Engineer: The target is a LURP-one-related family protein from Peptoniphilaceae: MKKYYFKEKFFKITDKYPILDENGKEVFFFDQDFKFVGYEAKLKDMDGNILFNISKKILSFLQTYYVDFCDGSRMEINQKLSFLKRKVDAFYDGKELNLKGSFMDHDFEVYYKNNLIADMNKKFFAFSDQYELTVYDENFTLVLIALCLCINEMKNRDDAAAAGSTN

The starting nanobody, numbered sequentially along its chain, is: QVQLVESGGALVQPGGSLRLSCAASGRLLSLFSTRWYRQAPGKEREWVAYISKDGGQILYEDSVKGRFTISRDDARNTVYLQMNSLKPEDTAVYYCAATDHEDYKRRYYWGQGTQVTVSS

Computed backbone of the complex, before any changes:
Amino acid sequence: MKKYYFKEKFFKITDKYPILDENGKEVFFFDQDFKFVGYEAKLKDMDGNILFNISKKILSFLQTYYVDFCDGSRMEINQKLSFLKRKVDAFYDGKELNLKGSFMDHDFEVYYKNNLIADMNKKFFAFSDQYELTVYDENFTLVLIALCLCINEMKNRDDAAAAGSTN
Amino acid sequence: QVQLVESGGALVQPGGSLRLSCAASGRLLSLFSTRWYRQAPGKEREWVAYISKDGGQILYEDSVKGRFTISRDDARNTVYLQMNSLKPEDTAVYYCAATDHEDYKRRYYWGQGTQVTVSS
């Protein structure tokens, strides 16, 4: 089991930031490209090697993100509408990941084949709030980090669209 | 709605054992996943153990692996935490929580907690 930390202020307002381990050490670096249209980002290790790339499907009512991992595998994250509520589906290399909870609040669980593989929740510290990703199945570490990053972008875009949203 | 009541917290010496109980009423615990949490003074509540609603998956926080055992007795509608080889750093208020995902939202149903103190 491993834990990773995302500072809340970075999630809301920056396009480049580190991801921390449980000792506060920087272990990954998120790097979003500036674009007038669309969305592209990458995760790097601390040596600067690209671990995965994120891109967003353009010209769609519901959001879709693609993650291309350095090993050639791919994940697709889809925003869905079910009973007038937004949902998130995720498919990694043909495997369905089941998300349960309030992903708009960064408060959710991730399941694979009915097994809990990750838990995301907010932690309150005296100096700054952080989101904690607990990874129970370490074979999914990069997949789970990518999922959290895509959900954060999905939330930021929904928040930006709130005044003009449709049902 | 499920109501949870923890019991079994006590003062024990280092190396001692306790069994905590989380008795549920109103609904069956087999409809929920159940977790134990603990909160030491001046610290955030931290996860300790997990049992899935079907009982097929059990997980522990690394610092308690091999010392603590979560279990469930469906006939008594009760989840247990057997704590062995207790250390002073295990001193905390222990909470059980039942979790569901109704209304597209993670919901926690918390007990009121039971105090465990490990001190010589």

How does it sit?

Analyst: Every structure and effect here is predicted, and none is measured. The binder lies mainly against the target's strands. R35 in CDR1 forms salt bridges with target E109 and D119. R106 in CDR3 bridges to both and to target D107, packs against target residues 107 to 109, and hydrogen-bonds to the target's M120 backbone. Binder H101 touches target K100 and hydrogen-bonds to E109, while binder Y104 rests on target K85 and K87.

In CDR2, Y50, Q57 and L59 gather around target L116. Framework W47 lies against target M1 and Y136, with binder E44, E61 and D62 adding further contacts.

Engineer: Each trial edits the parent, the best design so far. Does R35M/Y50E/T99R make this a weaker binder?

Analyst: Yes, far weaker in the prediction. No reliable pose emerges, so I can only infer why. Methionine cannot keep R35's salt bridges, and glutamate puts a charge where Y50 meets the target's nonpolar L116. Binder T99 only grazes target E109. The effects can't be separated, and the parent stays.

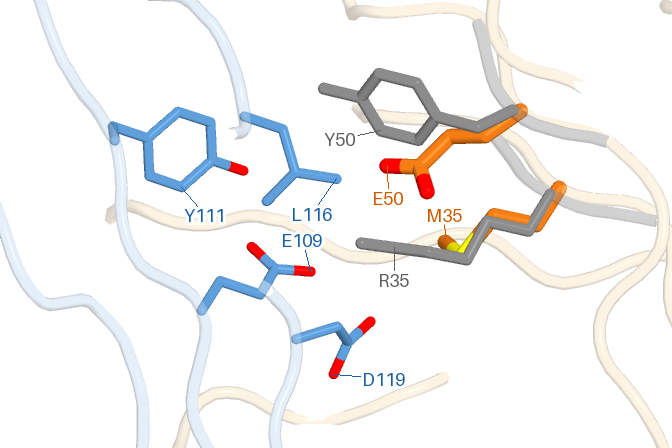
Y50E and R35M overlaid on the parent's pose near target E109, L116 and D119, with old side chains gray, new ones orange and target residues blue. Only one of the repeated predictions is pictured each time, with dashes for its possible hydrogen bonds; the text follows the consensus of the predictions, so the two can differ.

Engineer: True or false: with I58T/H101N, the binder no longer binds as well as the parent.

Analyst: False; it is predicted to bind better, and both edits carry forward. N101 still touches target K100, but its hydrogen bond goes to target Y111 instead of E109. Binder position 58 has no lasting contact before or after. The new bond may help, though neither edit is tested alone.

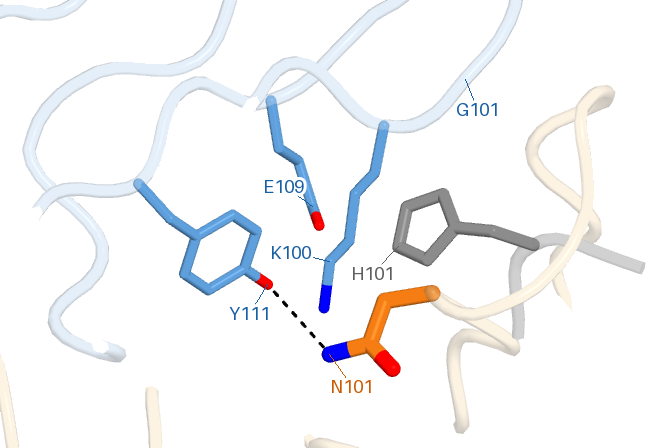
H101N beside target K100, G101, E109 and Y111.

Engineer: Is N101D expected to increase affinity?

Analyst: No; a large decrease is expected, with no dependable pose. Aspartate resembles asparagine in shape, but lacks its hydrogen-bond donor and brings a negative charge near target E109. That repulsion plausibly outweighs any attraction to target K100.

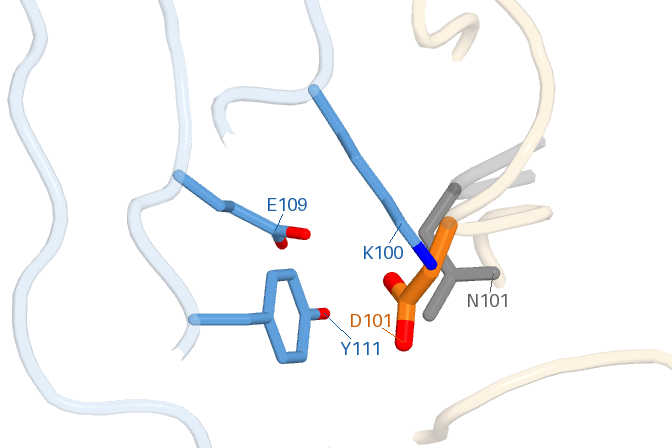
N101D overlaid on the parent's pose near target K100, E109 and Y111.

Engineer: Does L59W/D103T/Y108N make the binder stickier?

Analyst: No, much less sticky as modelled, and its placement is uncertain. Binder L59 fits against target L116 and Y136, where tryptophan may be too bulky. Binder D103 and Y108 only brush target G101 and D107 respectively, but their edits could matter too.

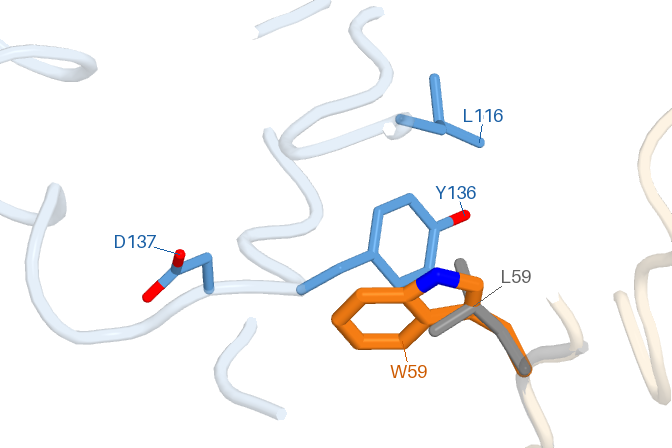
L59W overlaid on the parent's pose near target L116, Y136 and D137.

Engineer: Rate R35N: helps, hurts, or neutral?

Analyst: It hurts predicted binding badly, leaving no trustworthy pose. Asparagine is short and neutral, so it cannot replace the salt bridges to target E109 and D119. Because this edit stands alone, it argues that arginine here is an anchor.

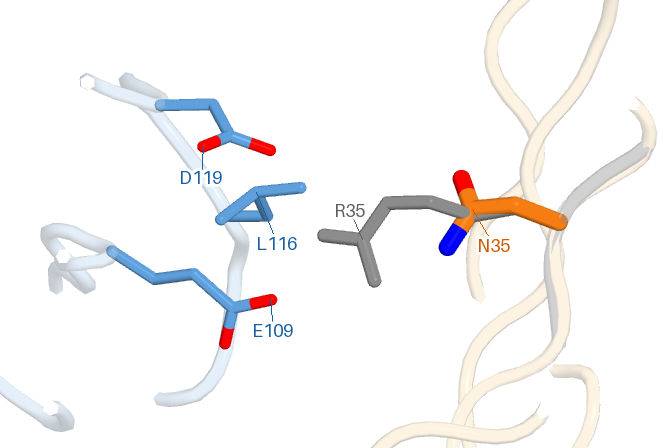
R35N overlaid on the parent's pose near target E109, L116 and D119.

Engineer: Does D103Q/K105N/R106L weaken binding?

Analyst: Yes, computed binding is far weaker, and the pose is unresolved. Leucine cannot reproduce R106's salt bridges to target D107, E109 and D119, or its bond to the M120 backbone. That is the likeliest cause, since binder D103 and K105 merely skim target G101, but it isn't isolated.

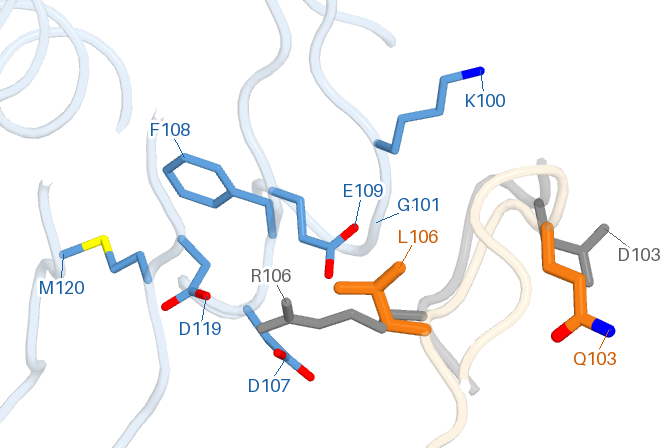
R106L and D103Q with target G101, D107, E109, D119 and M120.

Engineer: True or false: Y50W/T99L/N101E leaves the binder binding less well than the parent.

Analyst: True, far less well by prediction, without a credible pose. Glutamate at 101 may repel target E109, as aspartate seems to. The larger side chains at binder 50 and 99 might also crowd target L116 and E109.

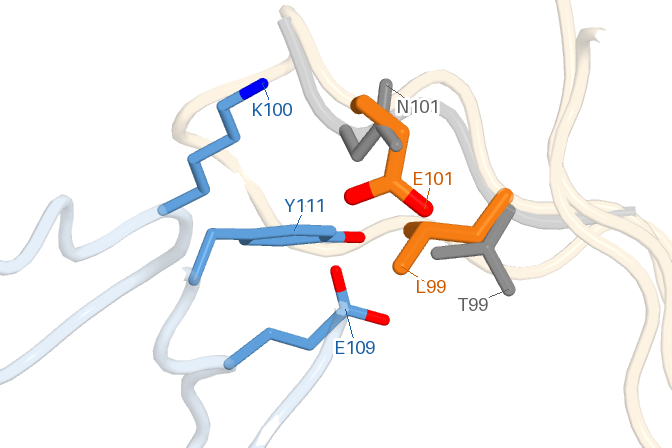
N101E and T99L overlaid on the parent's pose near target K100, E109 and Y111.

Engineer: Should we expect higher affinity from L59I/N101Q/Y104I?

Analyst: No; a steep drop is expected. In the parent, Y104 lies on target K85 and K87 and hydrogen-bonds to target S82, a bond isoleucine's side chain cannot make. The other edits move a branch beside target L116 and lengthen the amide that reaches target Y111. With no reliable pose, the cause stays open.

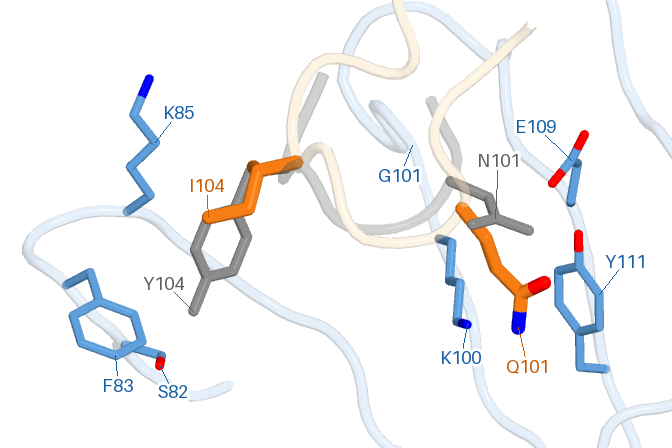
Y104I and N101Q overlaid on the parent's pose near target S82, K85, K100 and Y111.

Engineer: Is the binder stickier with Y50V/T99S?

Analyst: No, it is predicted to be far less sticky, with no clear placement. Both side chains shrink. Valine probably cannot reach target L116 as tyrosine does, while serine drops a methyl group near target E109. Either loss could contribute.

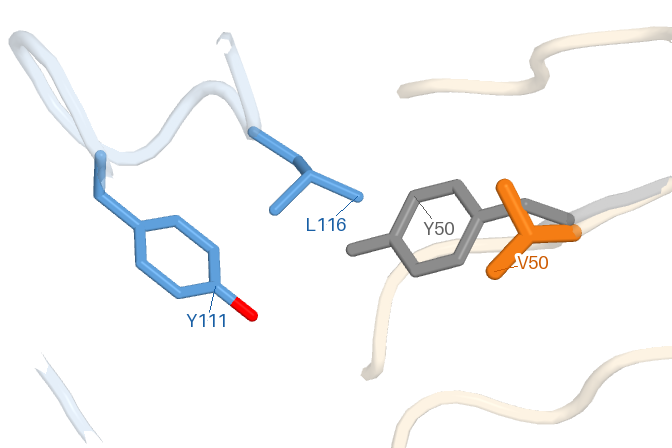
Y50V overlaid on the parent's pose near target Y111 and L116.

Engineer: How does G56K/Y104G/R107Y rate: helpful, harmful, or neutral?

Analyst: Harmful to predicted binding, and the pose is uncertain. Glycine removes the ring that meets target S82, K85 and K87. Binder G56 and R107 have no stable target contacts in the parent, but replacing them could alter the loops, so no single edit takes the blame.

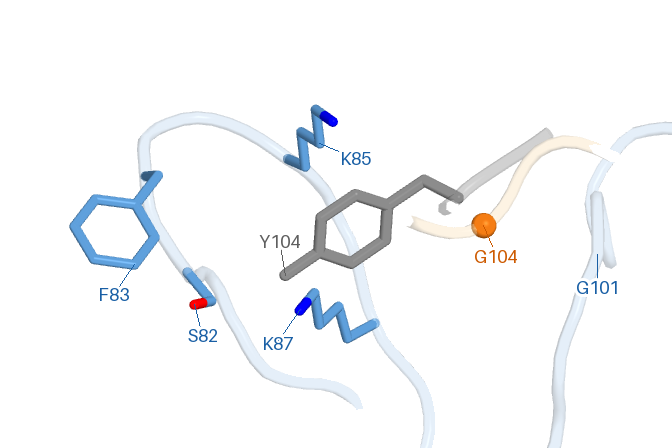
Y104G with target S82, K85 and K87.

Engineer: Does N101F make it a weaker binder?

Analyst: No, a stronger one by prediction, and this becomes the parent. Phenylalanine gives up the hydrogen bond to target Y111 but lies across target K100, G101 and E109. Broader packing apparently outweighs both that bond and binder R106's lost contact with target F108. Even charged residues have carbon stems that a ring can rest on.

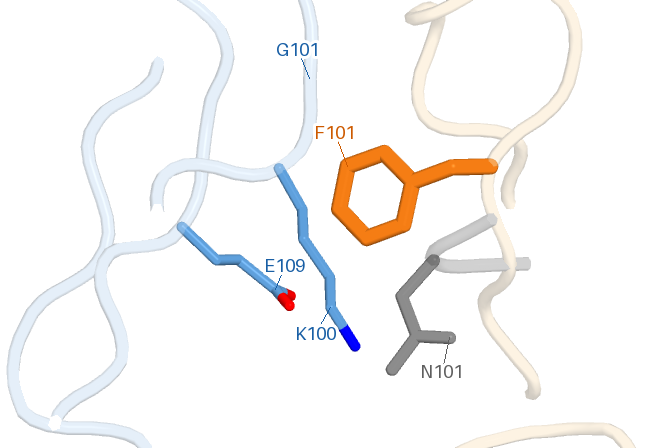
N101F near target K100, G101 and E109, with the old binder overlaid on the new pose.

Engineer: True or false: with F101Y/D103W/Y104E, binding falls short of the parent's.

Analyst: True, modelled binding is weaker. Binder Y101 gains hydrogen bonds to target E109 and the K100 backbone, and binder E104 trades ring packing for a salt bridge to target K87. But W103 finds no steady partner, and binder R106 loses its bridge to target E109. The new polar contacts may not repay those losses.

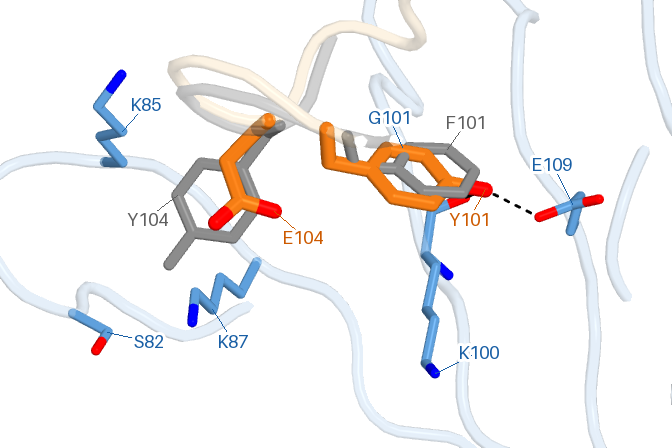
Y104E and F101Y with target K85, K87, K100 and E109.

Engineer: Is K53D/G56R/Y104G expected to raise affinity?

Analyst: Yes, an increase is expected, and all three edits carry forward. K53D removes a positive charge near target K100, which may relieve repulsion, though neither D53 nor R56 holds a target contact. G104 loses the packing on target K85 and K87 but keeps the parent's backbone hydrogen bond to target S102. The ring is dispensable in this combination, but the gain can't be assigned to one edit.

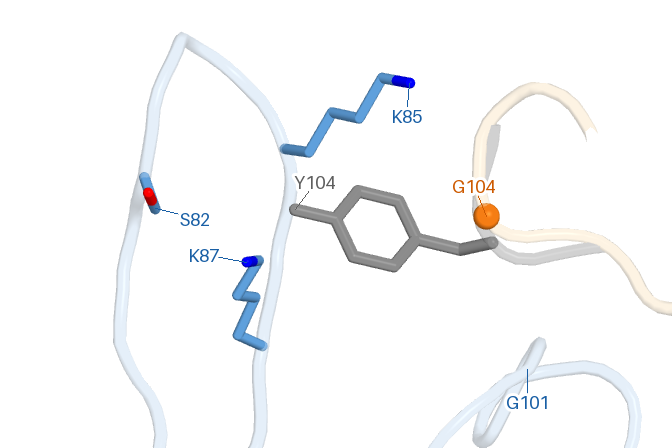
Y104G beside target S82, K85, K87 and G101.

Engineer: Does D103T/R106S make it stickier?

Analyst: No, far less sticky in the prediction. S106 offers just a hydrogen bond to target D107 in place of arginine's salt bridges. The pose shifts: binder T103 meets target K87, binder F101 reaches target F108, and the loop's backbone bonds to target G101 instead of S102. These contacts apparently cannot replace the charge pairing.

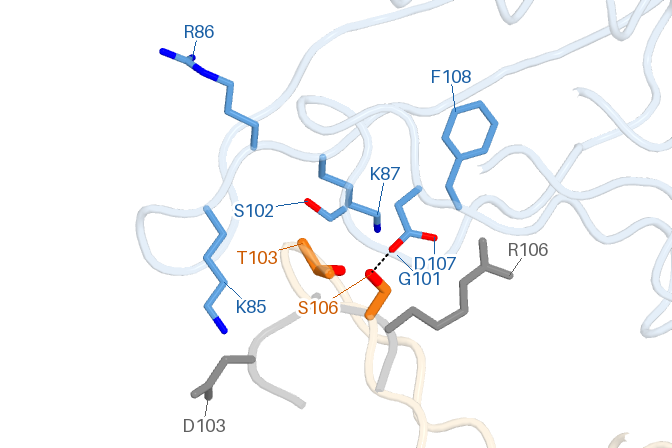
R106S and D103T with target K87, G101, S102 and D107.

Engineer: Rate T99A/G104Q/R106H: helps, hurts, or neutral?

Analyst: It hurts computed binding greatly, and no dependable pose remains. Histidine is shorter than arginine and mostly neutral, so it probably cannot span target D107, E109 and D119. Losing glycine's flexibility at binder 104 or trimming T99 may add to the cost.

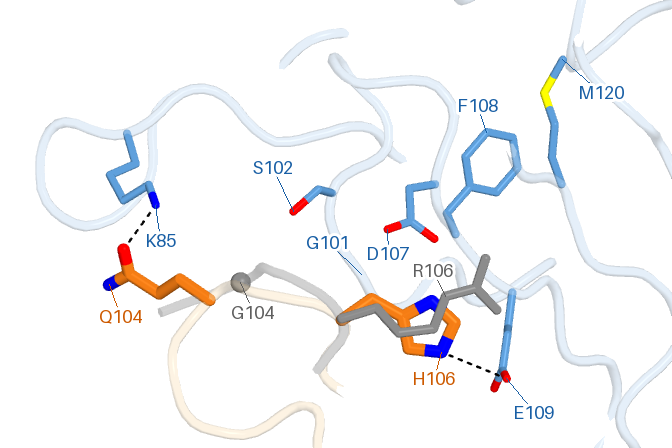
R106H and G104Q with target S102, D107, E109 and M120.

Engineer: Which design is best overall?

Analyst: The one carrying K53D/G56R/I58T/H101F/Y104G, with a confidently modelled interface and far better predicted binding than the start: QVQLVESGGALVQPGGSLRLSCAASGRLLSLFSTRWYRQAPGKEREWVAYISDDGRQTLYEDSVKGRFTISRDDARNTVYLQMNSLKPEDTAVYYCAATDFEDGKRRYYWGQGTQVTVSS

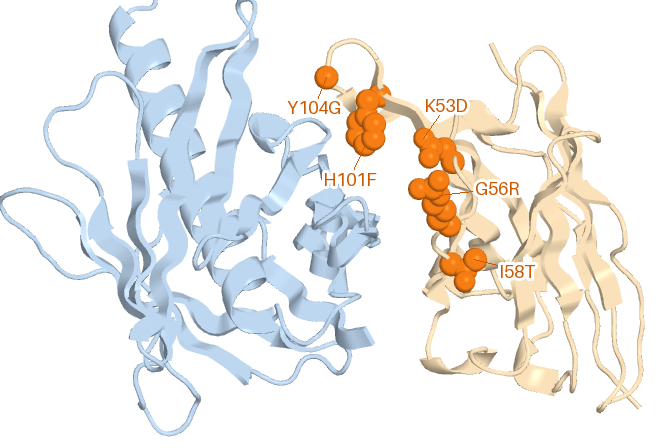
The whole final complex, with the target pale blue, the binder pale orange and side chains that differ from the start as orange spheres.

Engineer: What does this target want from a binder?

Analyst: The predictions favor arginines at binder 35 and 106, facing the target's acidic patch of D107, E109 and D119, although only R35 is tested alone. They favor phenylalanine at binder 101, spread across target K100, G101 and E109. The best design also keeps Y50, Q57 and L59 around target L116, and W47 on target M1 and Y136, though Q57 and W47 are never varied. Binder 104 can contribute through its backbone alone, and removing the positive charge at binder 53 may help.

Avoid shortening or neutralizing either arginine, or putting an acid at binder 101. Be wary of reshaping binder 50 and 59, where the evidence comes from combined edits, and of adding polar contacts at the expense of the arginines' salt bridges.